Q: What is the target, and where is its site?

A: It is a metallopeptidase family protein from Actinomycetes, or possibly one domain of it. The site is mostly helical, combining a hydrophobic patch with polar and charged residues.

Q: Here is the target: MVDVSPERFDALVDEAIDRIPTQFLDQLDQVIIQVHPYNLDEPTLLGLYEGIPLTERSNNHWGPPDQISLYRDMLCRISRTEEELVEQIRVTLLHEIGHYFGLEEEDLDRLGYG

And here is the starting antibody Fv: VH: QVQLVQSGAEVKKPGASVKVSCKASGYTSTFYPLNWMRQAPGQGLEWMGWILVFVGVTKYADKFQGRVTFTLDTSISTAYMELSRLRSDDTAVYYCARDDLELLVILYWGQGTLVTVSS VL: DVVMTQSPLSLPVTLGQPASISCRSSQSLDRSSGNSGLHWYLQKPGQSPQLLIYKGSNRASGVPDRFSGSGSGTDFTLKISRVEAEDVGVYYCMQDFKSPFTFGQGTKLEIK

The predicted pose of the binder on its target:
Amino acid sequence: MVDVSPERFDALVDEAIDRIPTQFLDQLDQVIIQVHPYNLDEPTLLGLYEGIPLTERSNNHWGPPDQISLYRDMLCRISRTEEELVEQIRVTLLHEIGHYFGLEEEDLDRLGYG
Amino acid sequence: QVQLVQSGAEVKKPGASVKVSCKASGYTSTFYPLNWMRQAPGQGLEWMGWILVFVGVTKYADKFQGRVTFTLDTSISTAYMELSRLRSDDTAVYYCARDDLELLVILYWGQGTLVTVSS
Amino acid sequence: DVVMTQSPLSLPVTLGQPASISCRSSQSLDRSSGNSGLHWYLQKPGQSPQLLIYKGSNRASGVPDRFSGSGSGTDFTLKISRVEAEDVGVYYCMQDFKSPFTFGQGTKLEIK
Repeated sequence: MVDVSPERFDALVDEAIDRIPTQFLDQLDQVIIQVHPYNLDEPTLLGLYEGIPLTERSNNHWGPPDQISLYRDMLCRISRTEEELVEQIRVTLLHEIGHYFGLEEEDLDRLGYG
Repeated sequence: QVQLVQSGAEVKKPGASVKVSCKASGYTSTFYPLNWMRQAPGQGLEWMGWILVFVGVTKYADKFQGRVTFTLDTSISTAYMELSRLRSDDTAVYYCARDDLELLVILYWGQGTLVTVSS
Repeated sequence: DVVMTQSPLSLPVTLGQPASISCRSSQSLDRSSGNSGLHWYLQKPGQSPQLLIYKGSNRASGVPDRFSGSGSGTDFTLKISRVEAEDVGVYYCMQDFKSPFTFGQGTKLEIK
């Protein structure tokens, strides 16, 4: 596993975001990306999308912003190097962005983001 | 090899609509953006917007908002751009172009479709 | 919108001589990784645009090493060390840092 400071982890998240097509990021204007040490309920999660998927949205824009959470401890645990960590963060982000677009786990597995 | 093959040239009258197709050759199972650009005769390139293949989410440049629609028929690996209420200044070559997901840049371009709008 | 300004717009060059094209953006195109959201395309007569340089300085596959890209922030340069006849066409810089994606006006390279 790789050992990085929280500040270094945030820099690696920025690098992973640079590896995502702008077109995907453009749709995230109303989505907050957060980093947490782990998920209290499911400590093995790498990431989590919380919100109303784009395909299910109505004209109601009054709720809190959607969130994508990244779980630092587990991401670092499964990565051997910083380069592997950046790639793992990128894949995790694309997976959760897929949920924002309304993709199911089956679709994400088929697309290689499972 | 990724190839994008577009439909043939069209001649339209002002006020009509045109629908240009863009067929990806070969098997593609990736979740990728497809861009549409145009180029008026003797002019530069202009971005019209994109569609996310597989999900169908679209973004249109403000200039075209309300007149352009991007759609997909994933069963035949084909994307469409429809431009309505045509004017003579819509005369242009229209291109579809796809990002390469490893390089993260628009890399693959269709051959272009000339649309001529004349009365 | 990010405005992309190219200069010169017309570039007559003698075969074998160097050429240089400037592209300026209305805001920084630098990404946190150190790469730039700035790319160069060549459109040869009668053809679709083709990628030459991506992310500021990386040559696309098959592009001769006489082409180089440099720059950061808001100022970018494409250089051709020795112009050949096959280099004739219109050169565009393009940014995909921020939607809407925008192109420079184009630089027409001609052999004089």

How should I read the comparisons?

A: The structures and binding changes are computational predictions, not observations. Each design is compared with the parent, the best design so far. Numbering is sequential along each chain rather than by an antibody scheme.

Q: What does methionine in place of heavy-chain Leu101 do?

A: This CDR-H3 leucine only grazes target Pro21. The design ranks higher and becomes the parent. Methionine packs against target Pro21 and Phe24, and heavy-chain Pro33 also reaches that proline. A flexible, unbranched side chain probably fits this surface better.

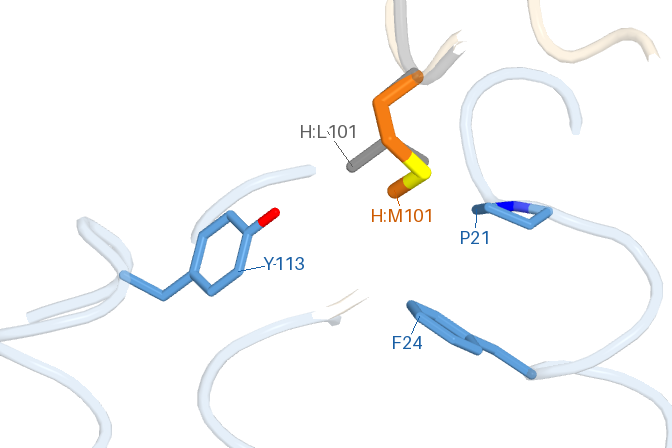
Methionine (orange) in place of heavy-chain Leu101 (gray), with target Pro21, Phe24 and Tyr113 (blue). These views use one predicted model apiece and draw its polar contacts as dashes; the discussion ignores those that don't recur across predictions.

Q: And lysine in place of heavy-chain Phe31?

A: The CDR-H1 ring nestles among target Phe24, Phe101, Leu111 and Tyr113. With lysine, the design ranks lower. Of those partners only Leu111 remains, and other heavy-chain contacts with target Gln23, Phe24 and Gln27 disappear. A charged group likely suits this hydrophobic patch poorly.

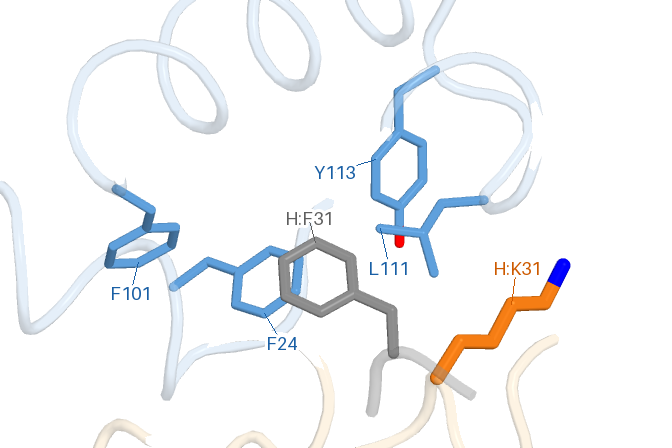
Lysine in place of heavy-chain Phe31, with target Phe24, Phe101, Leu111 and Tyr113.

Q: What about serine in place of light-chain Arg31?

A: In CDR-L1, arginine rests against target Asp18 and hydrogen-bonds to Thr22. The ranking hardly moves, so the parent stays. Serine hydrogen-bonds to target Asp18, while light-chain Ser33 loses some contact there, perhaps an even trade.

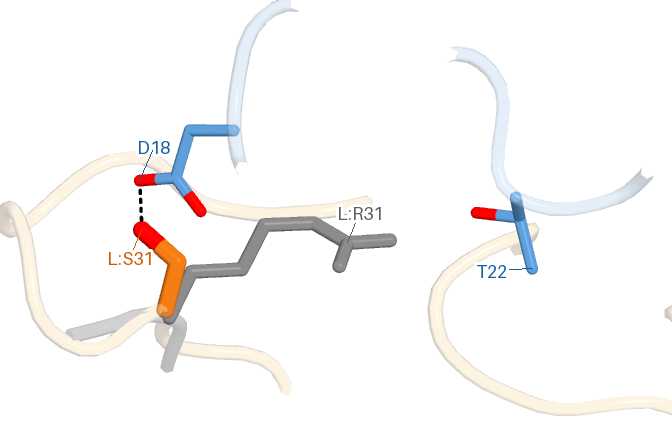
Serine in place of light-chain Arg31, with target Asp18 and Thr22.

Q: How does aspartate in place of light-chain Phe101 fare?

A: This CDR-L3 ring lies against target Thr22 and Gln23. The substitution ranks lower. Aspartate makes no steady contact, and heavy-chain contacts with target Gln23 and Gln27 are lost too, suggesting that the ring helps seat both chains.

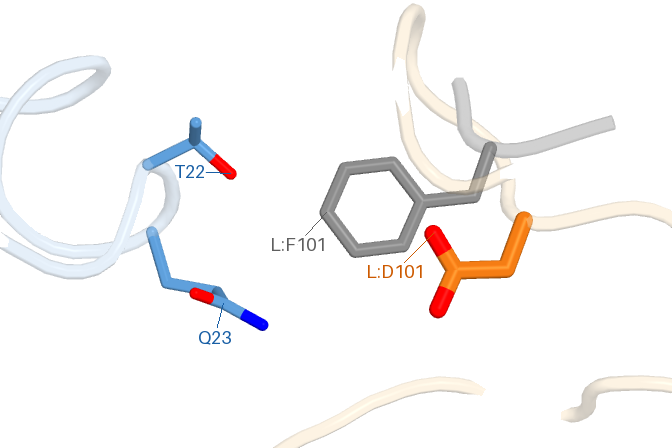
Aspartate in place of light-chain Phe101, with target Thr22 and Gln23.

Q: And asparagine in place of heavy-chain Trp50?

A: The CDR-H2 tryptophan covers target Gln23 and Gln27. This design ranks far lower. No reliable pose emerges, so the new contacts are unknown, but a small amide probably cannot replace the broad ring.

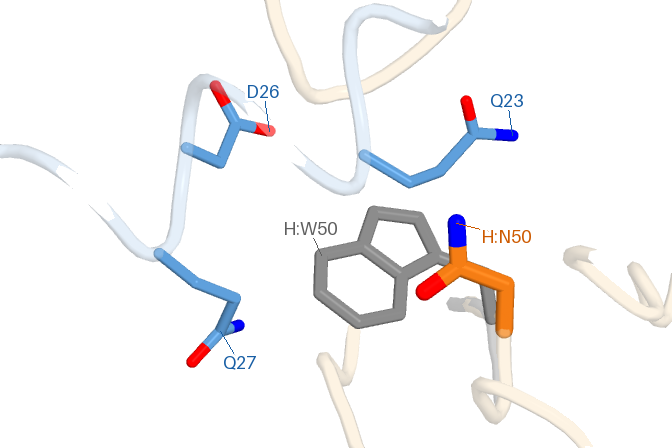
Asparagine in place of heavy-chain Trp50, with target Gln23, Asp26 and Gln27.

Q: What about valine in place of heavy-chain Trp50?

A: Replacing the same ring over target Gln23 and Gln27, valine also ranks far lower, again without a trustworthy pose. Hydrophobicity alone seems insufficient; size and flatness likely matter.

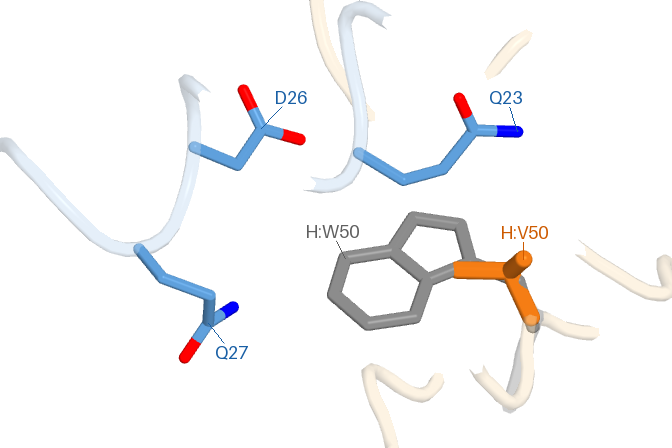
Valine in place of heavy-chain Trp50, overlaid on the parent's pose, with target Gln23, Asp26 and Gln27.

Q: What happens with tyrosine in place of heavy-chain Pro33?

A: This CDR-H1 proline touches target Pro21, Gln23 and Phe24. The result ranks far lower, and its placement on the target is uncertain. Tyrosine may be too bulky here, or the loop may need proline's rigidity.

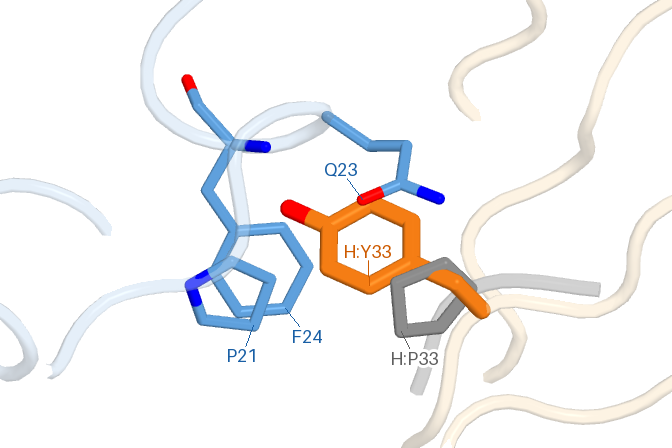
Tyrosine in place of heavy-chain Pro33, overlaid on the parent's pose, with target Pro21, Gln23 and Phe24.

Q: And asparagine in place of light-chain Asp96?

A: The CDR-L3 aspartate makes a backbone hydrogen bond to target Thr22. Asparagine ranks higher and is carried forward. The bond is unchanged, so contacts do not explain the gain. Shedding a negative charge may help against an acidic target.

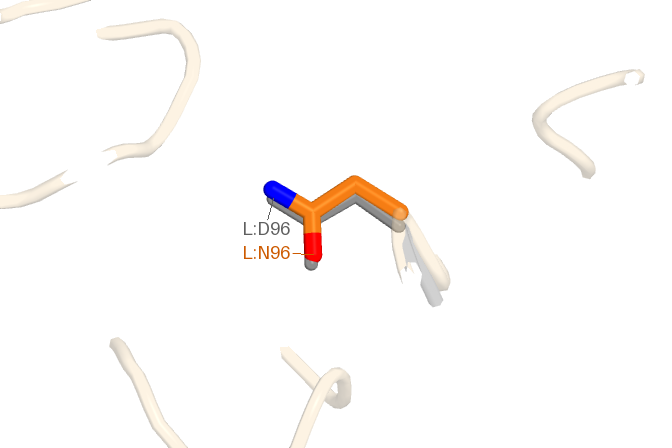
Asparagine in place of light-chain Asp96.

Q: What does alanine in place of heavy-chain Val105 do?

A: This CDR-H3 valine has no steady target contact. The design ranks higher, making it the new parent. Alanine has none either, but heavy-chain Leu52 now meets target Gln23, and backbone hydrogen bonds join heavy-chain Met101 to target Arg90 and light-chain Ser32 to target Asp18. The smaller side chain may let the loops settle more closely.

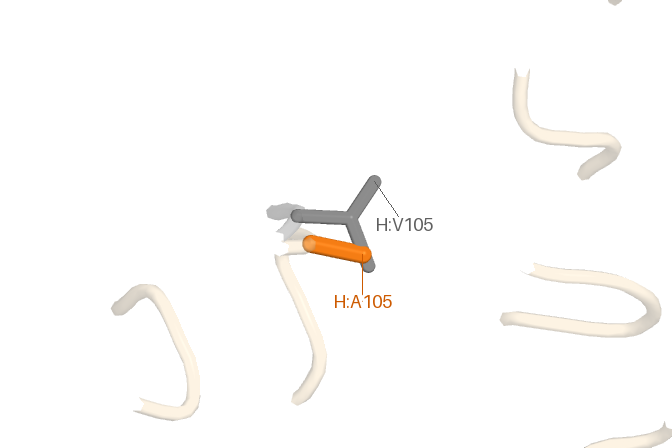
Alanine in place of heavy-chain Val105.

Q: How about alanine in place of light-chain Ser99?

A: In the parent, this CDR-L3 serine just brushes target Asp26. The two rank about the same, and serine stays. Alanine's contact is equally faint, so the hydroxyl seems dispensable. Heavy-chain Lys59 gains contact with target Asp26, while heavy-chain Trp50 loses target Gln27.

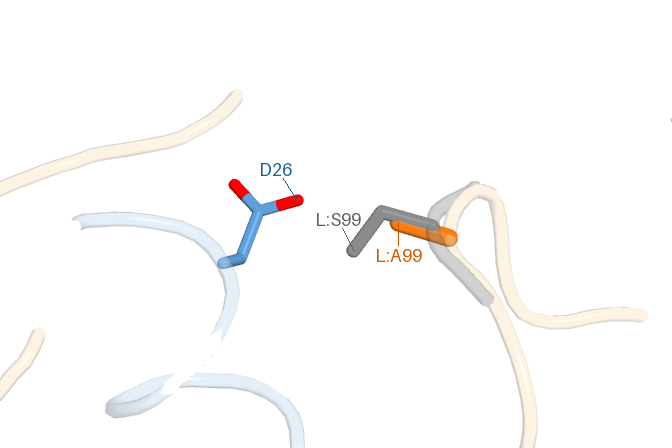
Alanine in place of light-chain Ser99, with target Asp26.

Q: And asparagine in place of light-chain Arg31?

A: Arginine now touches only target Asp18. The design ranks about level with the parent and is not kept. Asparagine makes the same contact, suggesting that the positive charge adds little.

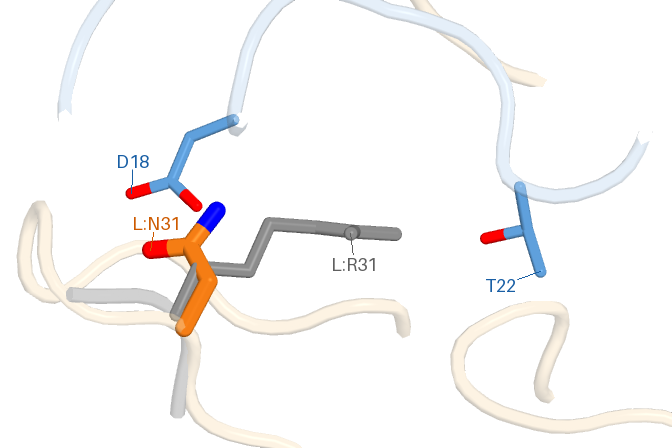
Asparagine in place of light-chain Arg31, with target Asp18 and Thr22.

Q: What about tyrosine in place of light-chain Ser99?

A: Serine skims target Asp26. Tyrosine ranks lower, even though it packs against that aspartate and hydrogen-bonds to it. Heavy-chain Pro33, Asn35 and Trp50 lose contact with target Pro21, Gln23 and Gln27, respectively. The large ring may nudge the target away from the heavy chain.

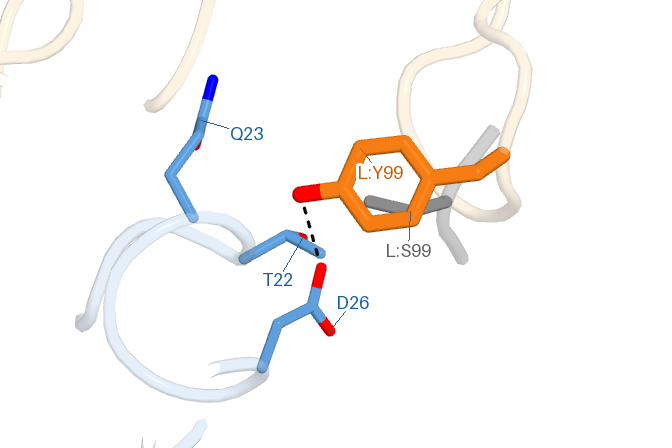
Tyrosine in place of light-chain Ser99, with target Thr22, Gln23 and Asp26.

Q: How does isoleucine in place of heavy-chain Leu52 compare?

A: The CDR-H2 leucine meets target Gln23, Phe24 and Phe101. The ranking is essentially unchanged, so leucine remains. Isoleucine loses the glutamine but keeps the phenylalanines, which probably matter more at this position.

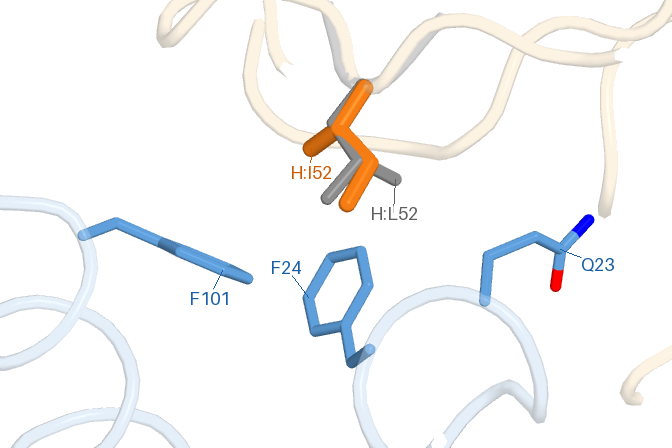
Isoleucine in place of heavy-chain Leu52, with target Gln23, Phe24 and Phe101.

Q: And glutamate in place of heavy-chain Leu104?

A: This CDR-H3 leucine lies along target Arg19, Ile20 and Pro21. The design ranks lower. Glutamate hydrogen-bonds to the backbone of target Arg19 and Ile20 but packs only against Arg19. The new bonds apparently do not repay the lost nonpolar contact.

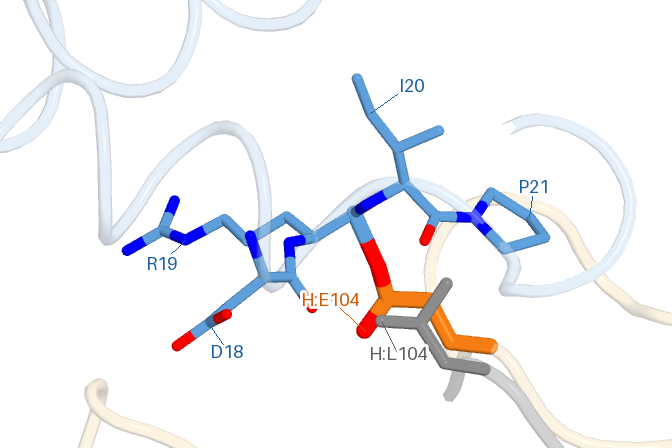
Glutamate in place of heavy-chain Leu104, with target Arg19, Ile20 and Pro21.

Q: What happens with isoleucine in place of heavy-chain Met101?

A: Methionine touches target Pro21 and Phe24, with a backbone hydrogen bond to Arg90. Isoleucine ranks lower. It keeps that packing and adds target Leu94, but the hydrogen bond goes. Heavy-chain Phe31 gains contact, heavy-chain Pro33 and Leu52 lose some, and heavy-chain Glu102 approaches the like-charged target Glu87. Branching may shift the loop, consistent with methionine also outranking leucine.

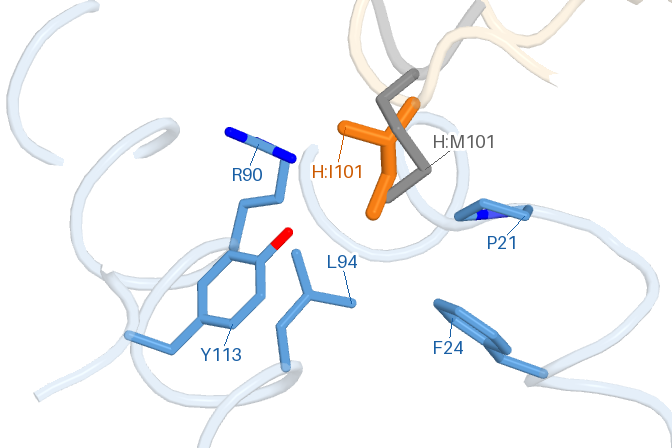
Isoleucine in place of heavy-chain Met101, with target Pro21, Phe24, Arg90 and Leu94.

Q: And histidine in place of light-chain Arg31?

A: Arginine leans on target Asp18. Histidine ranks about the same, leaving the parent in place. It keeps that contact, so this position appears tolerant of varied polar side chains.

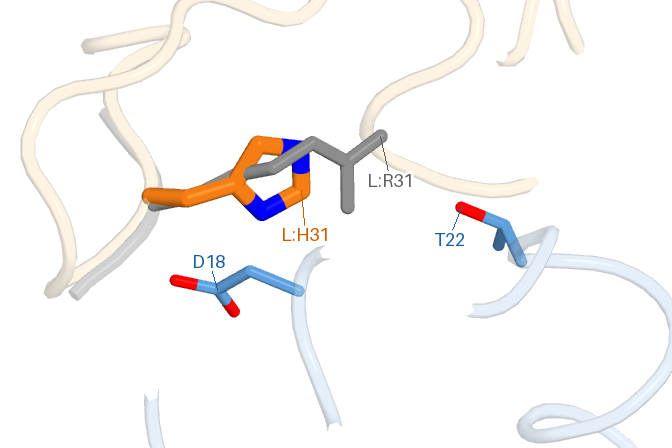
Histidine in place of light-chain Arg31, with target Asp18 and Thr22.

Q: Which design is best overall?

A: The one combining heavy-chain Met101 and Ala105 with light-chain Asn96. It ranks far higher than the start, and its interface is predicted with moderate confidence.

Its sequence is: VH: QVQLVQSGAEVKKPGASVKVSCKASGYTSTFYPLNWMRQAPGQGLEWMGWILVFVGVTKYADKFQGRVTFTLDTSISTAYMELSRLRSDDTAVYYCARDDMELLAILYWGQGTLVTVSS VL: DVVMTQSPLSLPVTLGQPASISCRSSQSLDRSSGNSGLHWYLQKPGQSPQLLIYKGSNRASGVPDRFSGSGSGTDFTLKISRVEAEDVGVYYCMQNFKSPFTFGQGTKLEIK

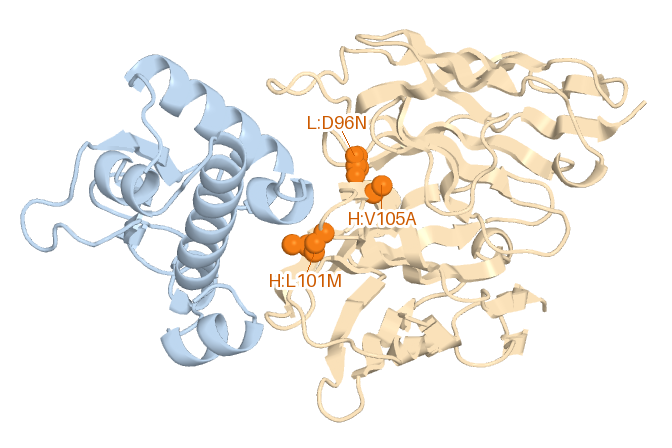
The final complex, with the target pale blue, the binder pale orange and side chains differing from the start as orange spheres.

Q: What does this target want from a binder?

A: The predictions favor nonpolar cover over target Phe24, Phe101, Leu103 and Leu111, supplied by heavy-chain Phe31 and leucine or isoleucine at heavy-chain position 52. Heavy-chain Phe54, Val55 and Val57 also pack there, though no substitution tests them. Around target Gln23, they favor the aromatic heavy-chain Trp50 and light-chain Phe101 beside compact heavy-chain Pro33. Near target Pro21, they prefer flexible heavy-chain Met101 and hydrophobic Leu104, with small alanine at heavy-chain position 105. Neutral asparagine is preferred at light-chain position 96 and a small residue at 99, while light-chain position 31 is permissive.

They disfavor charges in place of hydrophobic contacts, shrinking heavy-chain Trp50, and bulk at heavy-chain position 33 or light-chain position 99. A new hydrogen bond is not expected to improve binding here when it costs the surrounding packing.